Mutating a minibinder against a bacterial fumarylacetoacetase-like protein

The target was a bacterial fumarylacetoacetase-like C-terminal domain-containing protein.

Target sequence: MVSPSKIVCVGRNYAEHAKELGNPMPEEPLIFLKPPSAVIGDGEPIVLPPQSQRVEHEGEIAVVVGARLKRVGEQQALNGIAGITCANDVTARDLQKTDGQWTRAKGFDTFCPVGPRVVPLKGLGDLSKLELRCRVNGQLRQQGKATDMAFPIPTILCYISRIMTLEPGDLVLTGTPAGIGSLVAGDVVEVEISGVGVLRNPVVAG

Starting binder sequence: SEAEQLEEDLELLIEVIEKKDPNFARFLRRILKRVKKLRKSGKSKEEKKREVERIIRELRREARRRPGQFFFVGNSPVPYMQ

Predicted structure:
Amino acid sequence: MVSPSKIVCVGRNYAEHAKELGNPMPEEPLIFLKPPSAVIGDGEPIVLPPQSQRVEHEGEIAVVVGARLKRVGEQQALNGIAGITCANDVTARDLQKTDGQWTRAKGFDTFCPVGPRVVPLKGLGDLSKLELRCRVNGQLRQQGKATDMAFPIPTILCYISRIMTLEPGDLVLTGTPAGIGSLVAGDVVEVEISGVGVLRNPVVAG
Amino acid sequence: SEAEQLEEDLELLIEVIEKKDPNFARFLRRILKRVKKLRKSGKSKEEKKREVERIIRELRREARRRPGQFFFVGNSPVPYMQ
Repeated sequence: MVSPSKIVCVGRNYAEHAKELGNPMPEEPLIFLKPPSAVIGDGEPIVLPPQSQRVEHEGEIAVVVGARLKRVGEQQALNGIAGITCANDVTARDLQKTDGQWTRAKGFDTFCPVGPRVVPLKGLGDLSKLELRCRVNGQLRQQGKATDMAFPIPTILCYISRIMTLEPGDLVLTGTPAGIGSLVAGDVVEVEISGVGVLRNPVVAG
Repeated sequence: SEAEQLEEDLELLIEVIEKKDPNFARFLRRILKRVKKLRKSGKSKEEKKREVERIIRELRREARRRPGQFFFVGNSPVPYMQ
């Protein structure tokens, strides 16, 4: 199995999500990293760390990079996508606020569920029609469309490639829609993307 | 199902590989045929899952023997795009 060399995430890419946290929309993509050690697959448990009293879900459309992308234009970026998958940008929200940097809040083991499969672009048709839903214990929490992104996928990839080289197997998480909420032990969180499937993870105490 | 997902993944992988290496694409089509036959078999859900896992192990071995052709994300075979 190829592990990503990096996981590049975009913050505040959905206006209603920025609004629910009281944040302004950025003028260019706001990027940050999650460590590859955070990755878990479909069915594996999200483990609540003892350091945090408030862990939240963030369902996201994730891009799997399929080519080496360095300083590319948008068409070249699109041609380099291996496929789309579901991701959960799990966040210790309390630590995010107090730390001022997001490495710890975003970087705990198990804080990047990914899966259940990767669907190449040919299998999905128009990327603008992708829809994301996140449910906790069967109750809908988040819902968003790819067209709701302030920075669409080709723009994000182009932008990132001018800062750091994207390698085959790398993940790009494209932001989360409004409706984030807490996860507690015993929960089951599901992230669904139209045409891809459902990423399902139980939540357990650490 | 796992077999259904692997079938779809293989069809898309073959489209990319065909342009690079037609002989390897022929090999992948034989694997695809095995997956299609498995889907239509009367085997149990668990037996089908185990056979899919066996096919995936075979494909992982092929990926190692053919660097630069395709790689895995979880159990999904995906092509290198360049």

All structures and binding changes described here were predicted by computation, not observed in experiments.

The first variant was p.Phe71Leu + p.Gln82Phe. Phe71, on the binder's first strand, had rested against target Val2 and Gly169, and the terminal Gln82 against target Ala67. The predicted verdict was an impaired binder. No reliable pose emerged, and neither mutation could be blamed alone.

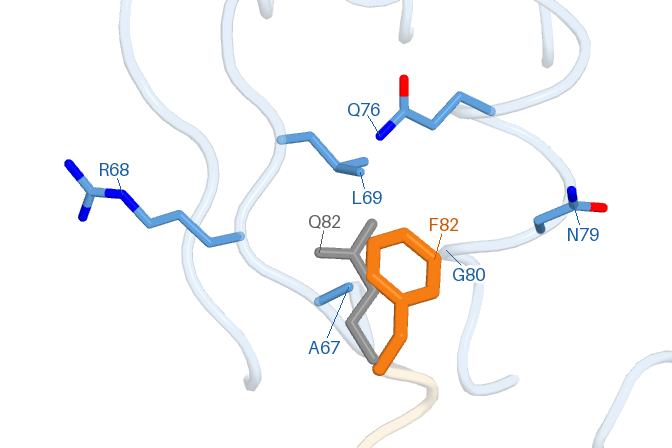
Binder p.Gln82Phe near target Ala67, with the old side chain gray, the new one orange and target residues blue. Here and below, any dashes link polar atoms that lie close in one sampled model; only those that persist from model to model count as bonds in the text.

Next, p.Phe71Lys alone replaced the ring beside target Val2 and Gly169. It amounted to a large downgrade in predicted binding. The model could not place the binder with confidence, plausibly because burying a charge on a nonpolar patch is costly.

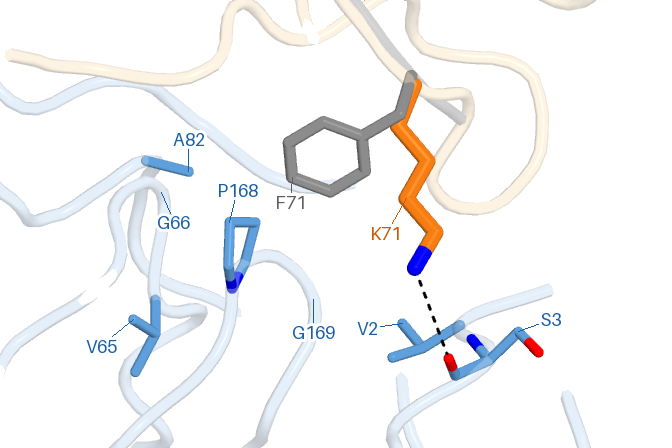
Binder p.Phe71Lys near target Val2 and Gly169.

On the binder's first helix, p.Glu8Tyr changed a residue that formed a salt bridge with target Arg117. This mutant was expected to bind less avidly than the running best, still the starting design. Its pose was uncertain, but neutral tyrosine could not preserve the charge pairing, a likely reason for the loss.

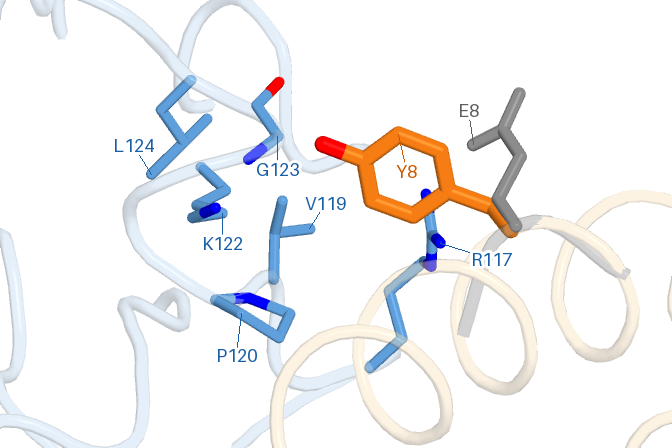
Binder p.Glu8Tyr, laid onto the earlier design's pose, near target Arg117.

One turn along, p.Leu12Gly removed a side chain that touched target Pro120, Lys122 and Gly123. The model marked it as a worse binder and offered no dependable contacts. Glycine probably gave up nonpolar packing and may also have loosened the helix.

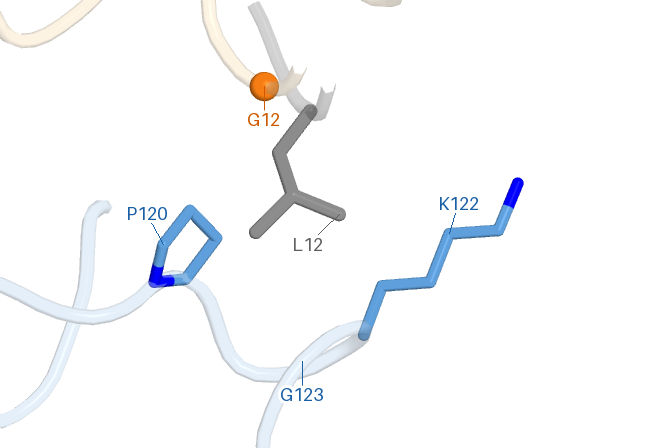
Binder p.Leu12Gly near target Pro120, Lys122 and Gly123.

In the binder's tail, p.Met81Asn altered a residue that lay against target Gly66, Gly80 and Ala82 and shared a backbone hydrogen bond with Gly66. The modelled complex was far less stable, and its geometry was unresolved. Short, polar asparagine presumably made a poor substitute for methionine's greasy chain.

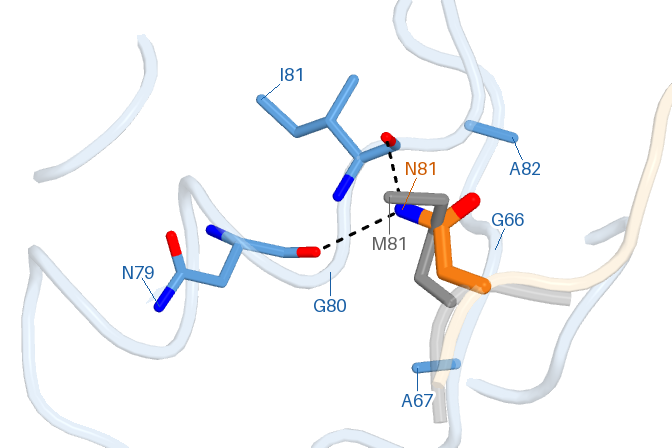
Binder p.Met81Asn near target Gly66, Gly80 and Ala82.

Back on the helix came p.Gln5His + p.Leu12Phe. Gln5 had leaned on target Arg117, and Leu12 on target Pro120, Lys122 and Gly123. The computed verdict was improved binding, and this became the running best. His5 kept the Arg117 contact, while Phe12 packed only on Pro120. Aromatic faces often sit well against proline rings, which might have helped, though this variant could not separate the two mutations.

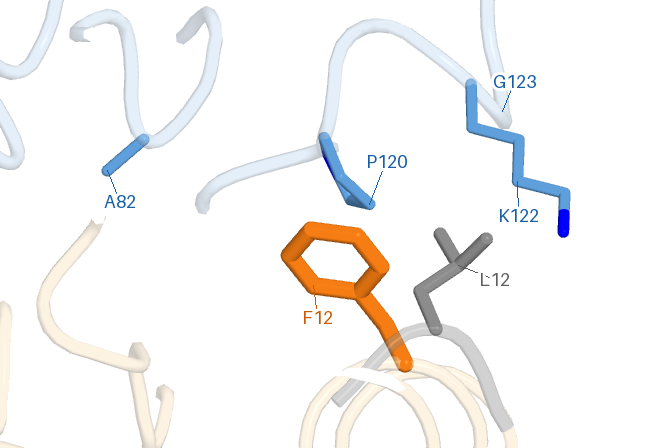
Binder p.Leu12Phe near target Pro120.

With His5 retained, p.Phe12Leu swapped the ring on target Pro120 back to leucine. The prediction was an impaired binder. Leu12 still reached Pro120, so phenylalanine's advantage, now isolated, seemed to lie in how well it fitted the same partner.

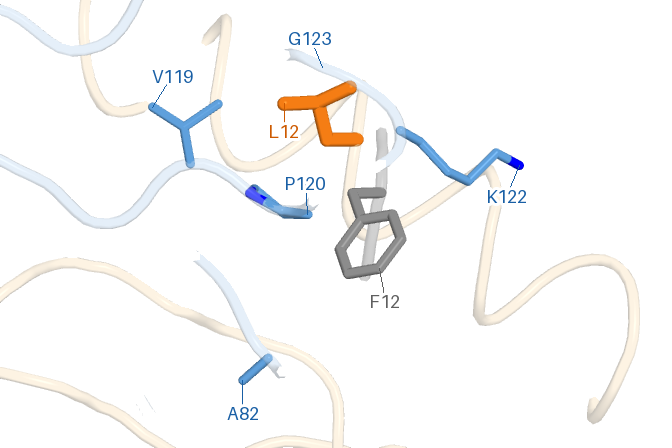
Binder p.Phe12Leu near target Pro120.

The mutation p.Gly74Ser added a side chain to a binder loop residue that only grazed target Met1. It was a steep downgrade in computed binding, with no trustworthy pose. So faint a contact did not explain the loss; perhaps the turn between the binder's strands needed backbone angles that glycine adopts most easily.

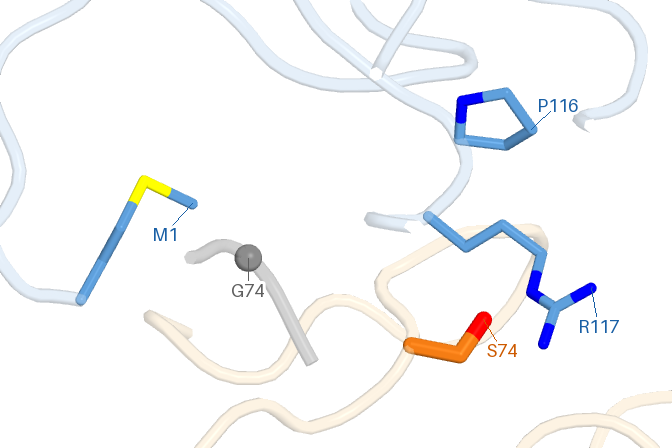
Binder p.Gly74Ser, laid onto the earlier design's pose, near target Met1.

Then p.Phe71Arg replaced the ring that by now touched target Val2, Pro168 and Gly169. This mutant was expected to bind far less avidly than the running best, and its placement was unclear. As with lysine, a long, charged side chain appeared ill suited to these nonpolar neighbors.

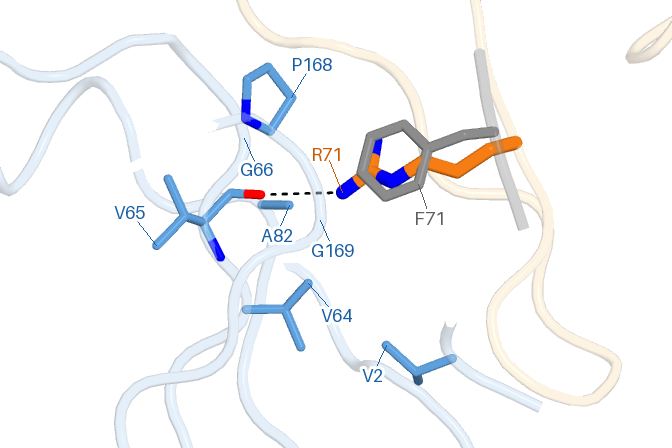
Binder p.Phe71Arg near target Val2, Pro168 and Gly169.

In the tail, p.Tyr80Ile exchanged an aromatic residue resting on target Pro168 for a smaller, branched one. The model rated it a better binder, and it was carried forward. Ile80 still met Pro168, while binder Phe71 gained contact with target Val64 and binder Met81 lost touch with target Gly80. The more compact side chain may have let the neighboring strand settle further onto the target.

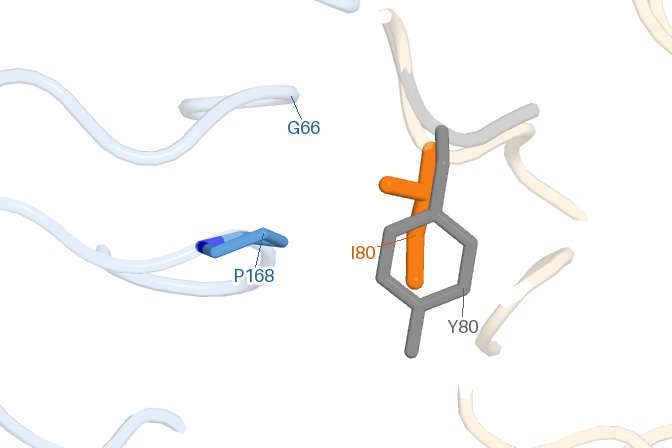
Binder p.Tyr80Ile near target Gly66 and Pro168.

The next variant was p.Glu15Asp + p.Met81Arg. Glu15, on the binder's first helix, had formed a salt bridge with target Lys122, while Met81 had hydrogen-bonded to target Gly66 and touched it and Ala82. The predicted complex was much less stable, with no clear arrangement. Shorter aspartate might have strained the bridge, or arginine might have put charge on a nonpolar site, or both.

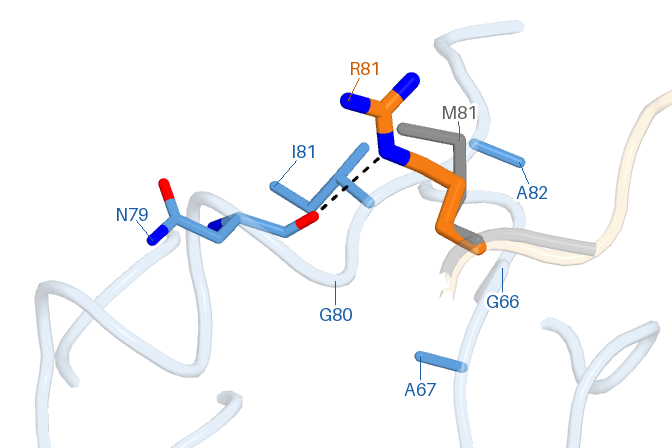
Binder p.Met81Arg near target Gly66 and Ala82.

On the binder's second strand, p.Val78Ile added one carbon to a side chain lying against target Val118. The verdict was reduced binding in the model. Ile78 touched the same residue, so the contacts offered no explanation, though space there may have been tight.

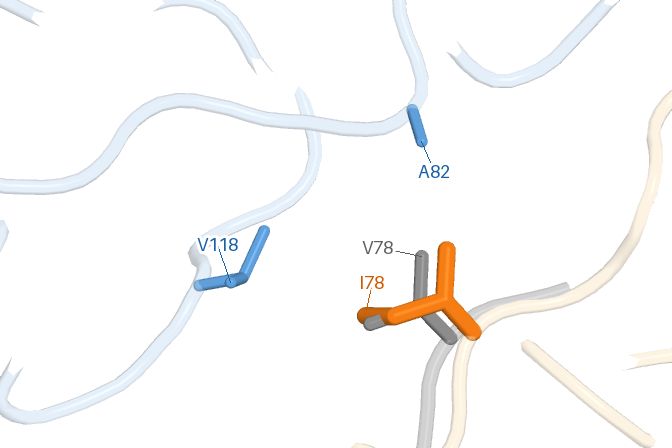
Binder p.Val78Ile near target Ala82 and Val118.

Two rings changed in p.Phe12Leu + p.Phe71Trp. Phe12 had covered target Pro120, and Phe71 target Val2, Val64, Pro168 and Gly169. The computed result was a severely impaired binder that could not be reliably positioned. Leucine at 12 had already been unfavorable alone, and bulky tryptophan may have added crowding, but its share was not isolated.

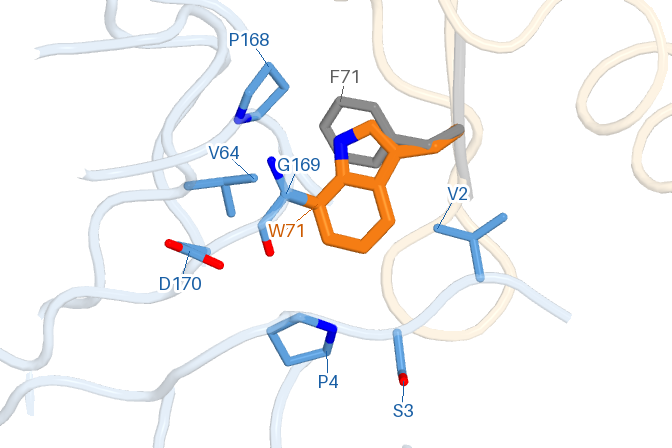
Binder p.Phe71Trp near target Val2, Val64, Pro168 and Gly169.

With p.Glu15Gln + p.Gly74Val, the mutations fell on the binder's salt bridge to target Lys122 and on the glycine brushing target Met1. Together they were a major downgrade in predicted binding, leaving the contacts in doubt. Either the lost charge or a branched residue in the turn could have been responsible, the latter echoing the serine result.

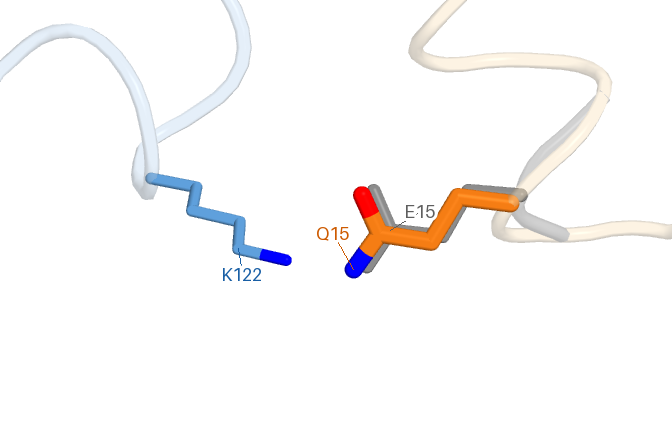
Binder p.Glu15Gln, laid onto the earlier design's pose, near target Lys122.

The mutation p.Met81Leu changed the tail residue that sat against target Gly66 and Ala82. This mutant was expected to bind more avidly than the running best, and it took that place. Leu81 kept the backbone hydrogen bond and packing with Gly66, and traded Ala82 for target Gly80. Unlike asparagine or arginine, leucine kept the position nonpolar, and its branched shape may have fitted better than flexible methionine.

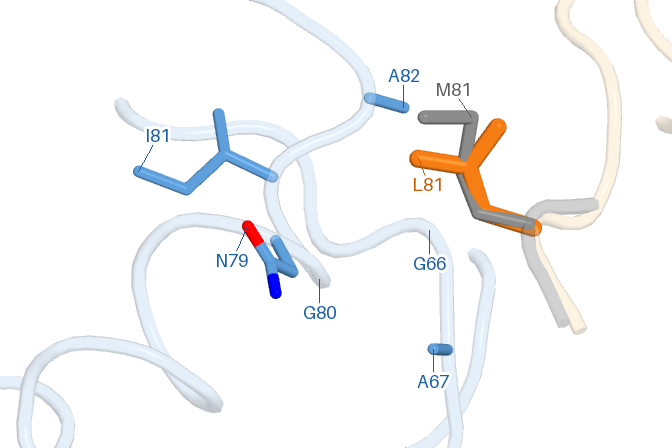
Binder p.Met81Leu near target Gly66, Gly80 and Ala82.

The best design overall carried p.Gln5His + p.Leu12Phe + p.Tyr80Ile + p.Met81Leu. It was predicted to bind far better than the start, with a confidently modelled interface.

Final binder sequence: SEAEHLEEDLEFLIEVIEKKDPNFARFLRRILKRVKKLRKSGKSKEEKKREVERIIRELRREARRRPGQFFFVGNSPVPILQ

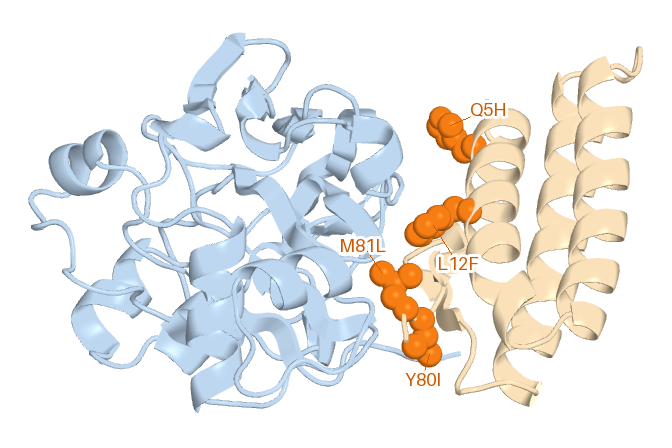
The final complex, with the target pale blue, the binder pale orange and side chains that differ from the start as orange spheres.

The predictions favored closely fitted nonpolar side chains along the binder's strands and tail: Phe71 on target Val2, Val64, Pro168 and Gly169, Val78 on Val118, Ile80 on Pro168, and Leu81 on Gly66 and Gly80. Binder Val73 and Ser76 also met target Val118 but were never varied. On the helix, they favored aromatic Phe12 against target Pro120, flanked by Glu8 and Glu15 pairing with target Arg117 and Lys122, although Glu15, like position 5, changed only alongside other mutations. They disfavored charge at binder position 71, a polar residue at 81, leucine or glycine at 12, tyrosine at 8, extra bulk at 78 and replacing Gly74.